The target was peptide methionine sulfoxide reductase MsrA from Leptospira borgpetersenii serovar Hardjo-bovis.

Target sequence: MEQATLGGGCFWCLEAVYQMVEGIESVVSGYAAGQTKNPDYRSVCSGTTGHAETVQITFDSKVISYFEILEIFWISHDPTTLNRQGNDVGIQYRSIIPYHSPEQKKQAEQSIQKAGEHFSDPIVTQVEILKEFYPAEDYHQNYFRTNPKQAYCHYVIKPKIDKYLKTGFKVKKEGS

Starting minibinder sequence: RERIYSNFHMRDLFEYIEYFLEENPDLSREEKKKRVKDWISTNLDPENREIFIEIFDKFLDKMIDFFDQ

The predicted pose of the binder on its target:
Amino acid sequence: MEQATLGGGCFWCLEAVYQMVEGIESVVSGYAAGQTKNPDYRSVCSGTTGHAETVQITFDSKVISYFEILEIFWISHDPTTLNRQGNDVGIQYRSIIPYHSPEQKKQAEQSIQKAGEHFSDPIVTQVEILKEFYPAEDYHQNYFRTNPKQAYCHYVIKPKIDKYLKTGFKVKKEGS
Amino acid sequence: RERIYSNFHMRDLFEYIEYFLEENPDLSREEKKKRVKDWISTNLDPENREIFIEIFDKFLDKMIDFFDQ
Repeated sequence: MEQATLGGGCFWCLEAVYQMVEGIESVVSGYAAGQTKNPDYRSVCSGTTGHAETVQITFDSKVISYFEILEIFWISHDPTTLNRQGNDVGIQYRSIIPYHSPEQKKQAEQSIQKAGEHFSDPIVTQVEILKEFYPAEDYHQNYFRTNPKQAYCHYVIKPKIDKYLKTGFKVKKEGS
Repeated sequence: RERIYSNFHMRDLFEYIEYFLEENPDLSREEKKKRVKDWISTNLDPENREIFIEIFDKFLDKMIDFFDQ
């Protein structure tokens, strides 16, 4: 099992998408790439900690590659907007790839070059070494699965899931 | 102030609207829309108007439909 860490807007959204991906064993929502230790949701939302909202993904590299995880990343958020994701404004919503190894850094740079062909504006995704990943509070974990009736889940998260599902790429094959 | 833009969170806006609609199921659609508009005008700084307009134009009718069912 390998790990990948990614930020691209609200971590509930990325969590919900990656939970649908074949080869993903777990997805943990959290905070990374800031300056403060042991951040919490309120401090990150103030914009003073430097942390991004991120997901940390544990995956089977025999089933899905890191590069394929990044292919899903580019269709799951807008990587062209500095310190925002759609209507969410703040440094915590920035597009970022905190890499775990030199090989991940190399693949991230290659993936950005390839993905740049598909966006009319430049990709602004930050690529930097992961120092520490801080899991978010328990109520943030599995948020979409636990709260499917909430309006944010229905009107913001569900469309992102549906967009991913339409691609058919690495979609989990569950019987029901 | 620059931090106004760095602190806008769709989750918080949806949470407020959801709470308001749950607490006021018997108001007419027009009254619900008016009260939410008044709240947004009172509580959001002008710098967030672009986001406010997008929320209002795309989601408010849908949210009212969602909670009225």

Every structure and outcome here came from computational prediction, and none was measured.

## Mutant 1: K62L/F66L

With K62L/F66L, the prediction was that the binder might well bind just as before. Both positions, on its third helix, had rested against the target's Tyr155. Leu62 stayed there without the backbone hydrogen bond, while Leu66 only grazed the target's Lys149. The starting design remained our best so far, the incumbent.

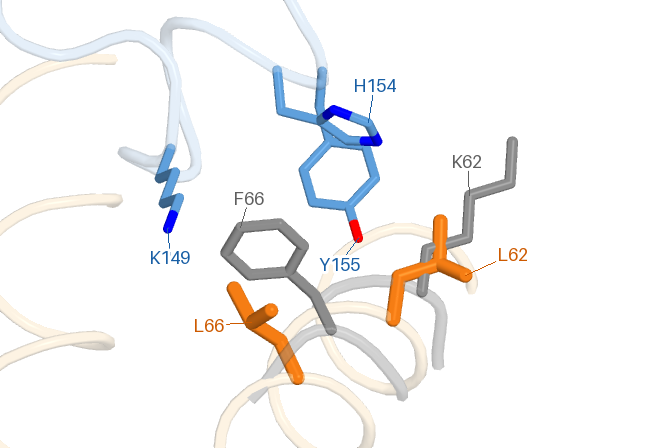
K62L/F66L beside target Lys149, His154 and Tyr155, with old side chains gray, new ones orange and target residues blue. Here and below, any dashes link polar atoms that lie close in one sampled model; the text follows the consensus of the predictions, so the two can differ.

## Mutant 2: H9V/E54Q

H9V/E54Q was worth a look, because it slightly improved predicted binding. In the binder's loop, His9 had hydrogen-bonded to target Cys45 and Tyr93. Valine simply leaned on Cys45, and nearby binder Asn7 gained hydrogen bonds to target Arg42. Gln54 gave up a faint contact with target Asn87. Neither mutation could take sole credit, and both entered the incumbent.

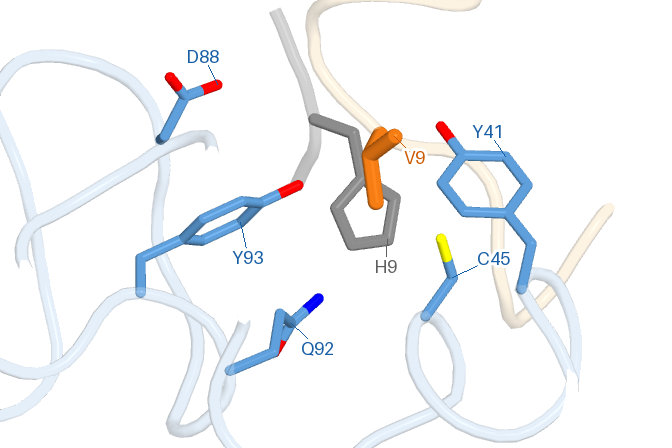
H9V among target Tyr41, Cys45 and Tyr93.

## Mutant 3: I55L

Should I55L be made, the prediction ran, recognition of the target would continue essentially unaltered. Both isomers lay against target Asn87, suggesting that this contact tolerated either branching pattern. The incumbent kept Ile55.

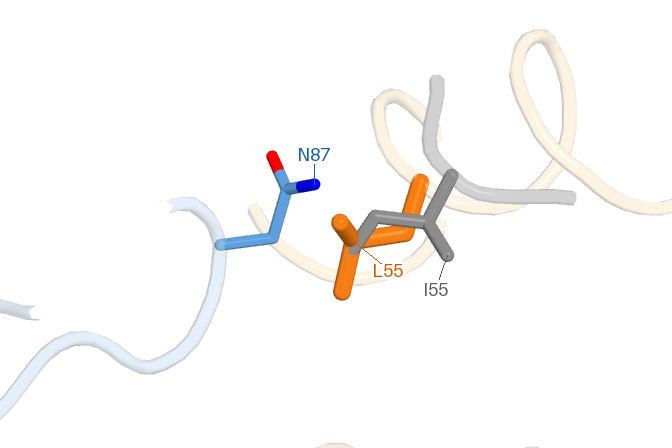
I55L beside target Asn87.

## Mutant 4: N7K/F66L

With N7K/F66L, the binder was expected to bind about as tightly. Lys7 traded asparagine's hydrogen bonds with target Arg42 for bonding to the backbone of target Ser46, perhaps an even exchange. Position 66 stayed at the fringe of the interface, and the incumbent stood.

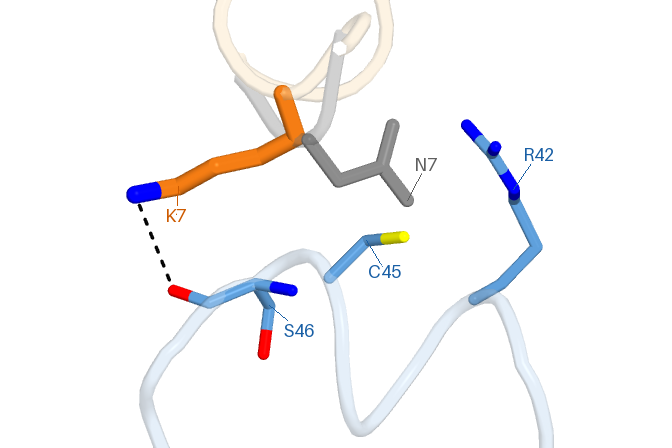
N7K near target Arg42, Cys45 and Ser46.

## Mutant 5: V9T

Carrying V9T, the modelled binder bound about as readily as before. Threonine has nearly valine's shape and sat against target Cys45 too, so shape may have mattered more than polarity. Binder Asn7 lost its bonds to target Arg42, while binder Glu18 gained a bond to target Gln150. Valine stayed.

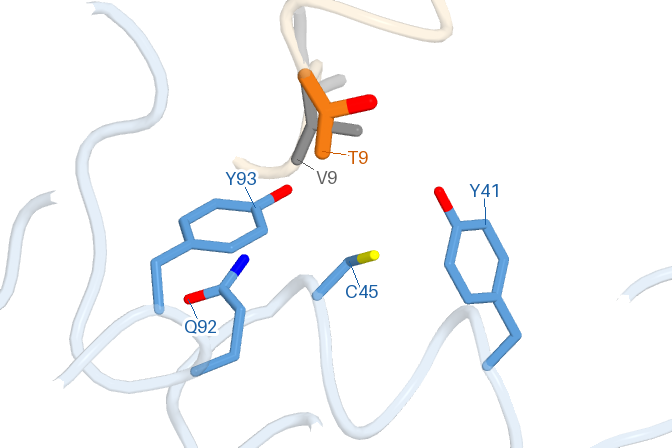
V9T among target Tyr41, Cys45 and Tyr93.

## Mutant 6: L13F

With L13F, the binder was predicted to hold the target less firmly. Neither side chain made a lasting target contact, so any effect was probably indirect. The larger ring may have disturbed the binder's own packing, since its Asn7 came away from target Arg42. Leu13 was retained.

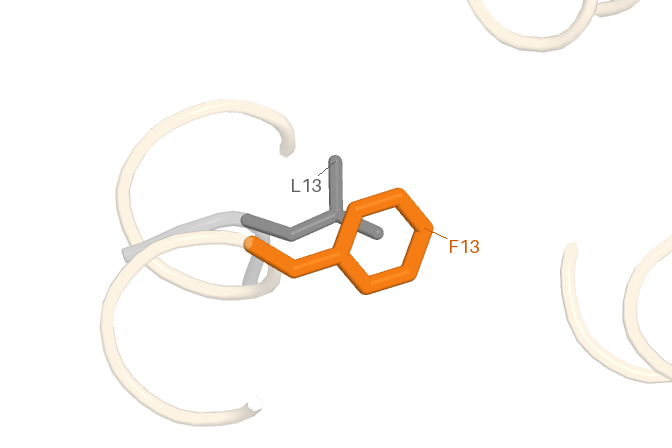
L13F, with no target residue near enough to draw.

## Mutant 7: N7H/F59Y

With N7H/F59Y, computation suggested, the binder might well bind just as avidly. His7 still touched target Cys45 and Ser46 but lacked asparagine's hydrogen bonds to Arg42. On the binder's third helix, Tyr59 met target Tyr155 as phenylalanine had. The pair was not adopted.

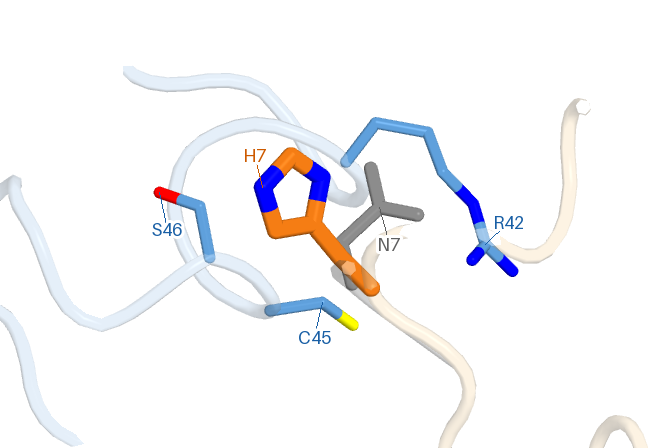
N7H near target Arg42, Cys45 and Ser46.

## Mutant 8: E18L

E18L deserved a look, because it severely impaired predicted binding. Glu18, on the binder's first helix, had lain against target Gln150. With leucine, the binder could not be placed reliably, leaving no new contacts to interpret. A hydrophobic side chain may have suited that polar neighbor poorly. The incumbent kept glutamate.

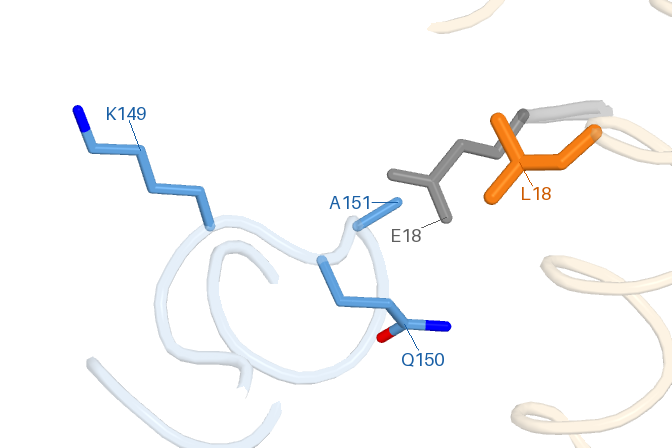
E18L beside target Lys149, Gln150 and Ala151.

## Mutant 9: F59Y

Were F59Y made alone, recognition was forecast to improve slightly. Either ring rested on target Tyr155, and the added hydroxyl found no evident partner, so the contacts did not explain the gain. Tyr59 joined the incumbent.

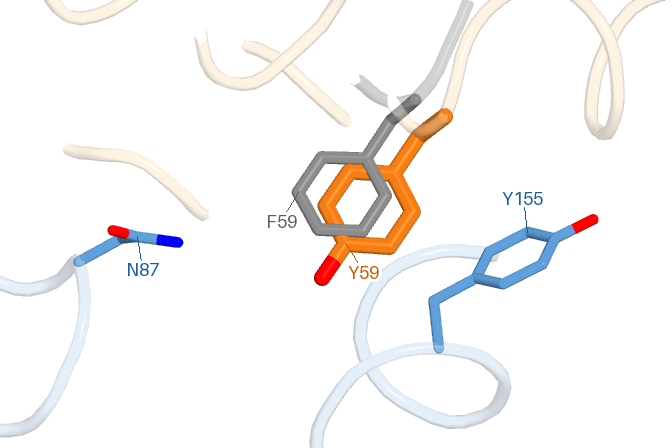
F59Y with target Asn87 and Tyr155.

## Mutant 10: E18D

With E18D, binding was expected to be about as tight. Like the incumbent's glutamate, aspartate touched target Gln150 and hydrogen-bonded to the backbone of Ala151, and it also bonded to Gln150. Set beside the leucine result, this suggested that the carboxylate mattered more than its reach. Glu18 remained.

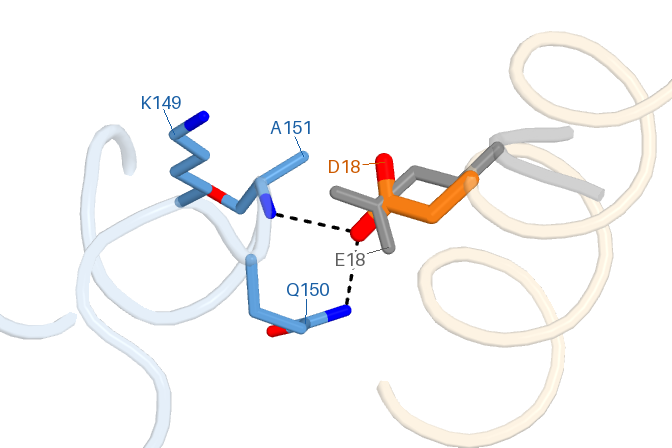
E18D beside target Lys149, Gln150 and Ala151.

## Mutant 11: N7M/V9M/R11W/F14W

Bearing N7M/V9M/R11W/F14W, the binder was computed to bind far less readily, and no dependable arrangement emerged. Its Arg11 had nestled among target Cys10, Trp12, Tyr41 and Tyr152, hydrogen-bonding to Tyr41 and forming a salt bridge with Glu53. Its Phe14 had covered target Ala151, Tyr152 and Val156. Lost charge and added bulk were plausible causes, but the loop had changed too, so blame could not be assigned. All were discarded.

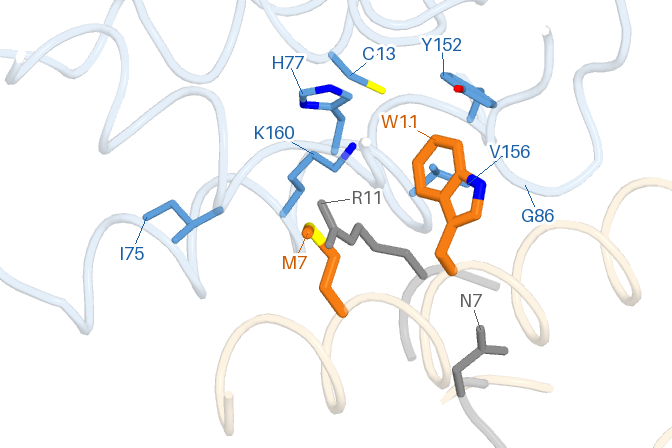
R11W and N7M, with the old binder overlaid on the new pose, near target Cys13, His77 and Tyr152.

## Mutant 12: N7K/E15I

With N7K/E15I, the modelled binder held the target about as firmly. Lys7 kept a backbone hydrogen bond to target Arg42 and contact with Cys45 and Ser46. Binder position 15 only skimmed target Trp12, Tyr143 and Gln150 either way, which may explain its tolerance. The incumbent was unchanged.

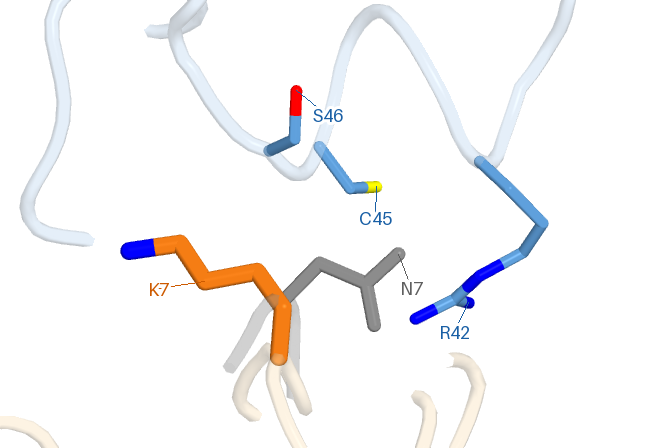
N7K near target Arg42, Cys45 and Ser46.

## Mutant 13: N7D/R11K/D12F/I55Y

With N7D/R11K/D12F/I55Y, the prediction was that the binder might well bind far less avidly. Its placement became uncertain. Lysine kept the charge of binder Arg11 but lacked its flat, hydrogen-bonding guanidinium group, and phenylalanine could not reproduce binder Asp12's salt bridge to target Arg42. Either could have hurt, as could the accompanying mutations, and none was kept.

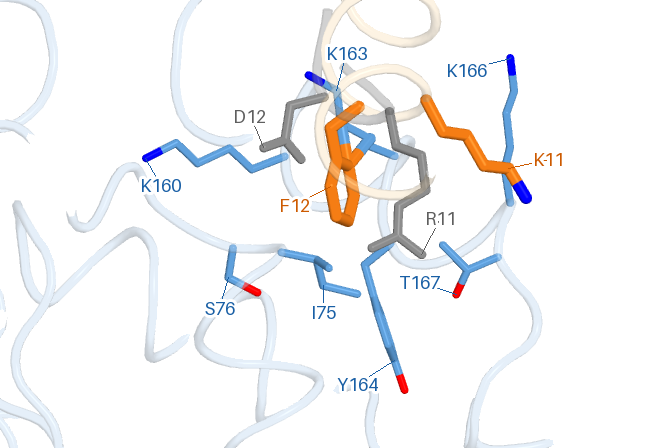
R11K and D12F, with the old binder overlaid on the new pose, near target Ile75, Lys160 and Tyr164.

## Mutant 14: S6E/Q54K

S6E/Q54K merited a look, because it impaired computed binding. Neither original residue had a persistent target contact, and afterward Glu6 merely brushed target Ser46. Binder Asn7, however, left target Arg42 and Cys45 and bonded to the backbone of Ser46, so a shifted loop may have been the cost. The incumbent stood.

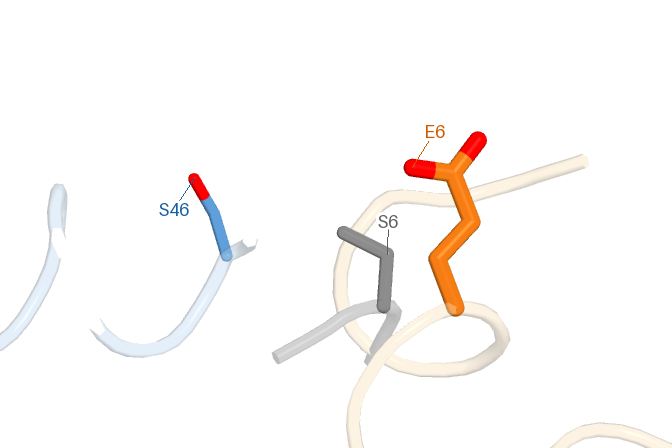
S6E near target Ser46, with the old binder overlaid on the new pose.

## Mutant 15: M10A/E15I/I51Q/K62L

Should M10A/E15I/I51Q/K62L be made, recognition was predicted to improve greatly. Binder Ile51 had lacked a stable partner, whereas glutamine, with its polar amide, hydrogen-bonded to the backbone of target Asn87 and lay against Val89. Binder Met10 had pressed on target Asn87, Asp88 and Tyr152, while alanine scarcely reached the first two.

Ile15 stayed peripheral, and Leu62 preserved lysine's contacts with target Tyr155. Perhaps shrinking position 10 let Gln51 approach the target's loop, but no mutant isolated either change. All four entered the incumbent.

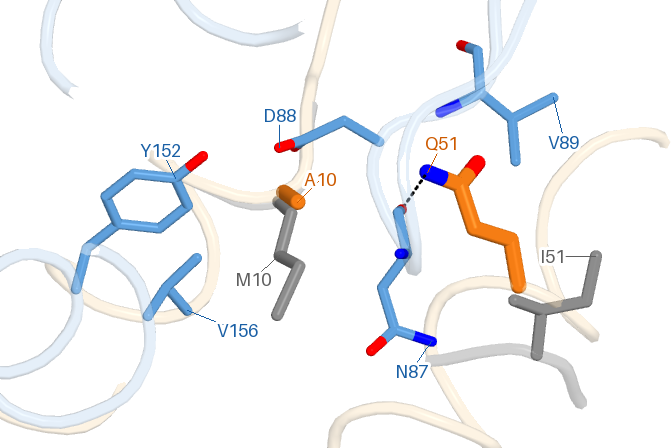
M10A and I51Q with target Asn87, Asp88, Val89 and Tyr152.

## Mutant 16: D12E

With D12E, the binder was expected to bind far less tightly. Aspartate had formed a salt bridge with target Arg42; the longer glutamate hydrogen-bonded to target Tyr41 instead, and binder Asn7 lost its grip on Arg42 as well. Here, apparently, charge alone was not enough and reach mattered. Asp12 stayed.

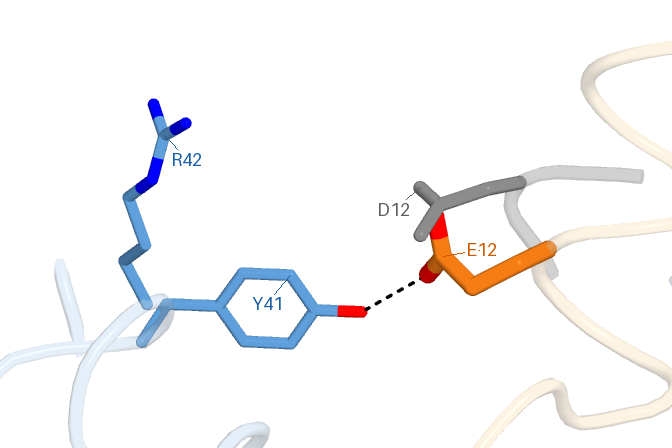
D12E beside target Tyr41 and Arg42.

## Mutant 17: M63Y

Given M63Y, the binder was predicted to bind far less readily. Its flexible Met63 had fitted against target Ala151 and Tyr155. A rigid ring may have been too bulky there, though the mutant yielded no trustworthy complex in which to check. Methionine was retained.

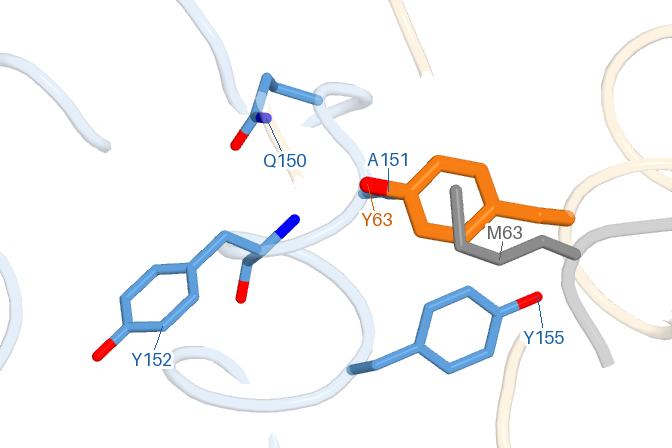
M63Y among target Gln150, Ala151, Tyr152 and Tyr155.

## Mutant 18: N7H

With N7H alone, the modelled binder held the target less firmly. Histidine kept its backbone bond to target Arg42 but lost asparagine's side-chain bond and the packing against Arg42 and Cys45. The same mutation had seemed neutral alongside F59Y, so its cost may have been masked there or depended on the surrounding sequence. Asn7 remained.

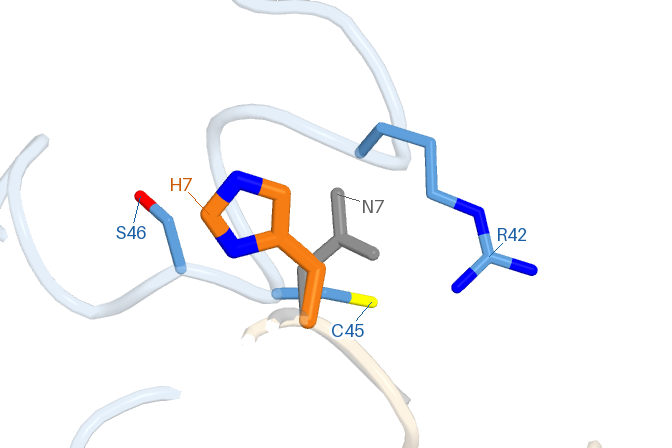
N7H near target Arg42, Cys45 and Ser46.

## Mutant 19: V9M

With V9M, computation indicated, the binder might well bind far less avidly. Methionine reached target Tyr93 as well as Cys45, but binder Asn7 lost its bonds to target Arg42, and binder Arg3 came near that same positive charge. Threonine had shed those bonds without evident penalty, so bulk and repulsion seemed likelier causes. The incumbent kept Val9.

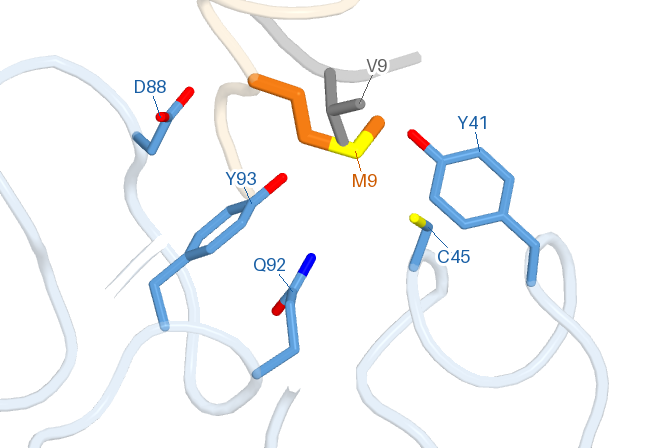
V9M among target Tyr41, Cys45 and Tyr93.

## The resulting design

The best design overall was mutant 15, carrying H9V/M10A/E15I/I51Q/E54Q/F59Y/K62L. Its predicted binding was far better than the starting design's, with moderate confidence in the modelled interface.

Final sequence: RERIYSNFVARDLFIYIEYFLEENPDLSREEKKKRVKDWISTNLDPENREQFIQIFDKYLDLMIDFFDQ

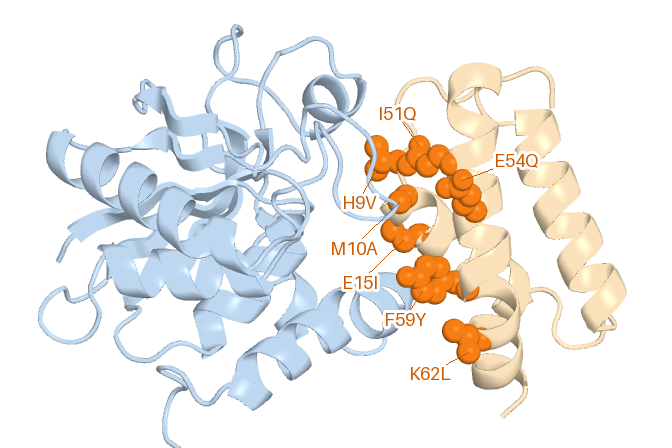
The whole final complex, with the target pale blue, the binder pale orange and side chains that differ from the start as orange spheres.

So what did this target want? The predictions favored a binder whose first helix set Arg11 among the target's aromatic residues and against Glu53, with Phe14 on the hydrophobic patch around target Tyr152, although neither was mutated alone. They favored the short acid Asp12 opposite target Arg42, and either acid at binder position 18 beside target Gln150 and Ala151.

In the binder's loop, they favored compact valine or threonine at position 9 against target Cys45, and Asn7 beside target Arg42, with lysine tolerated in the pairs tried. On the third helix, they favored Tyr59, Leu62 and Met63 around target Tyr155, and isoleucine or leucine at position 55 against target Asn87. Polar Gln51 and small Ala10 suited that same target loop, though their support, like that for Leu62, came only as part of a group.

The predictions argued against extra bulk at binder positions 9, 13 and 63, histidine at 7, a longer acid at 12 and leucine at 18.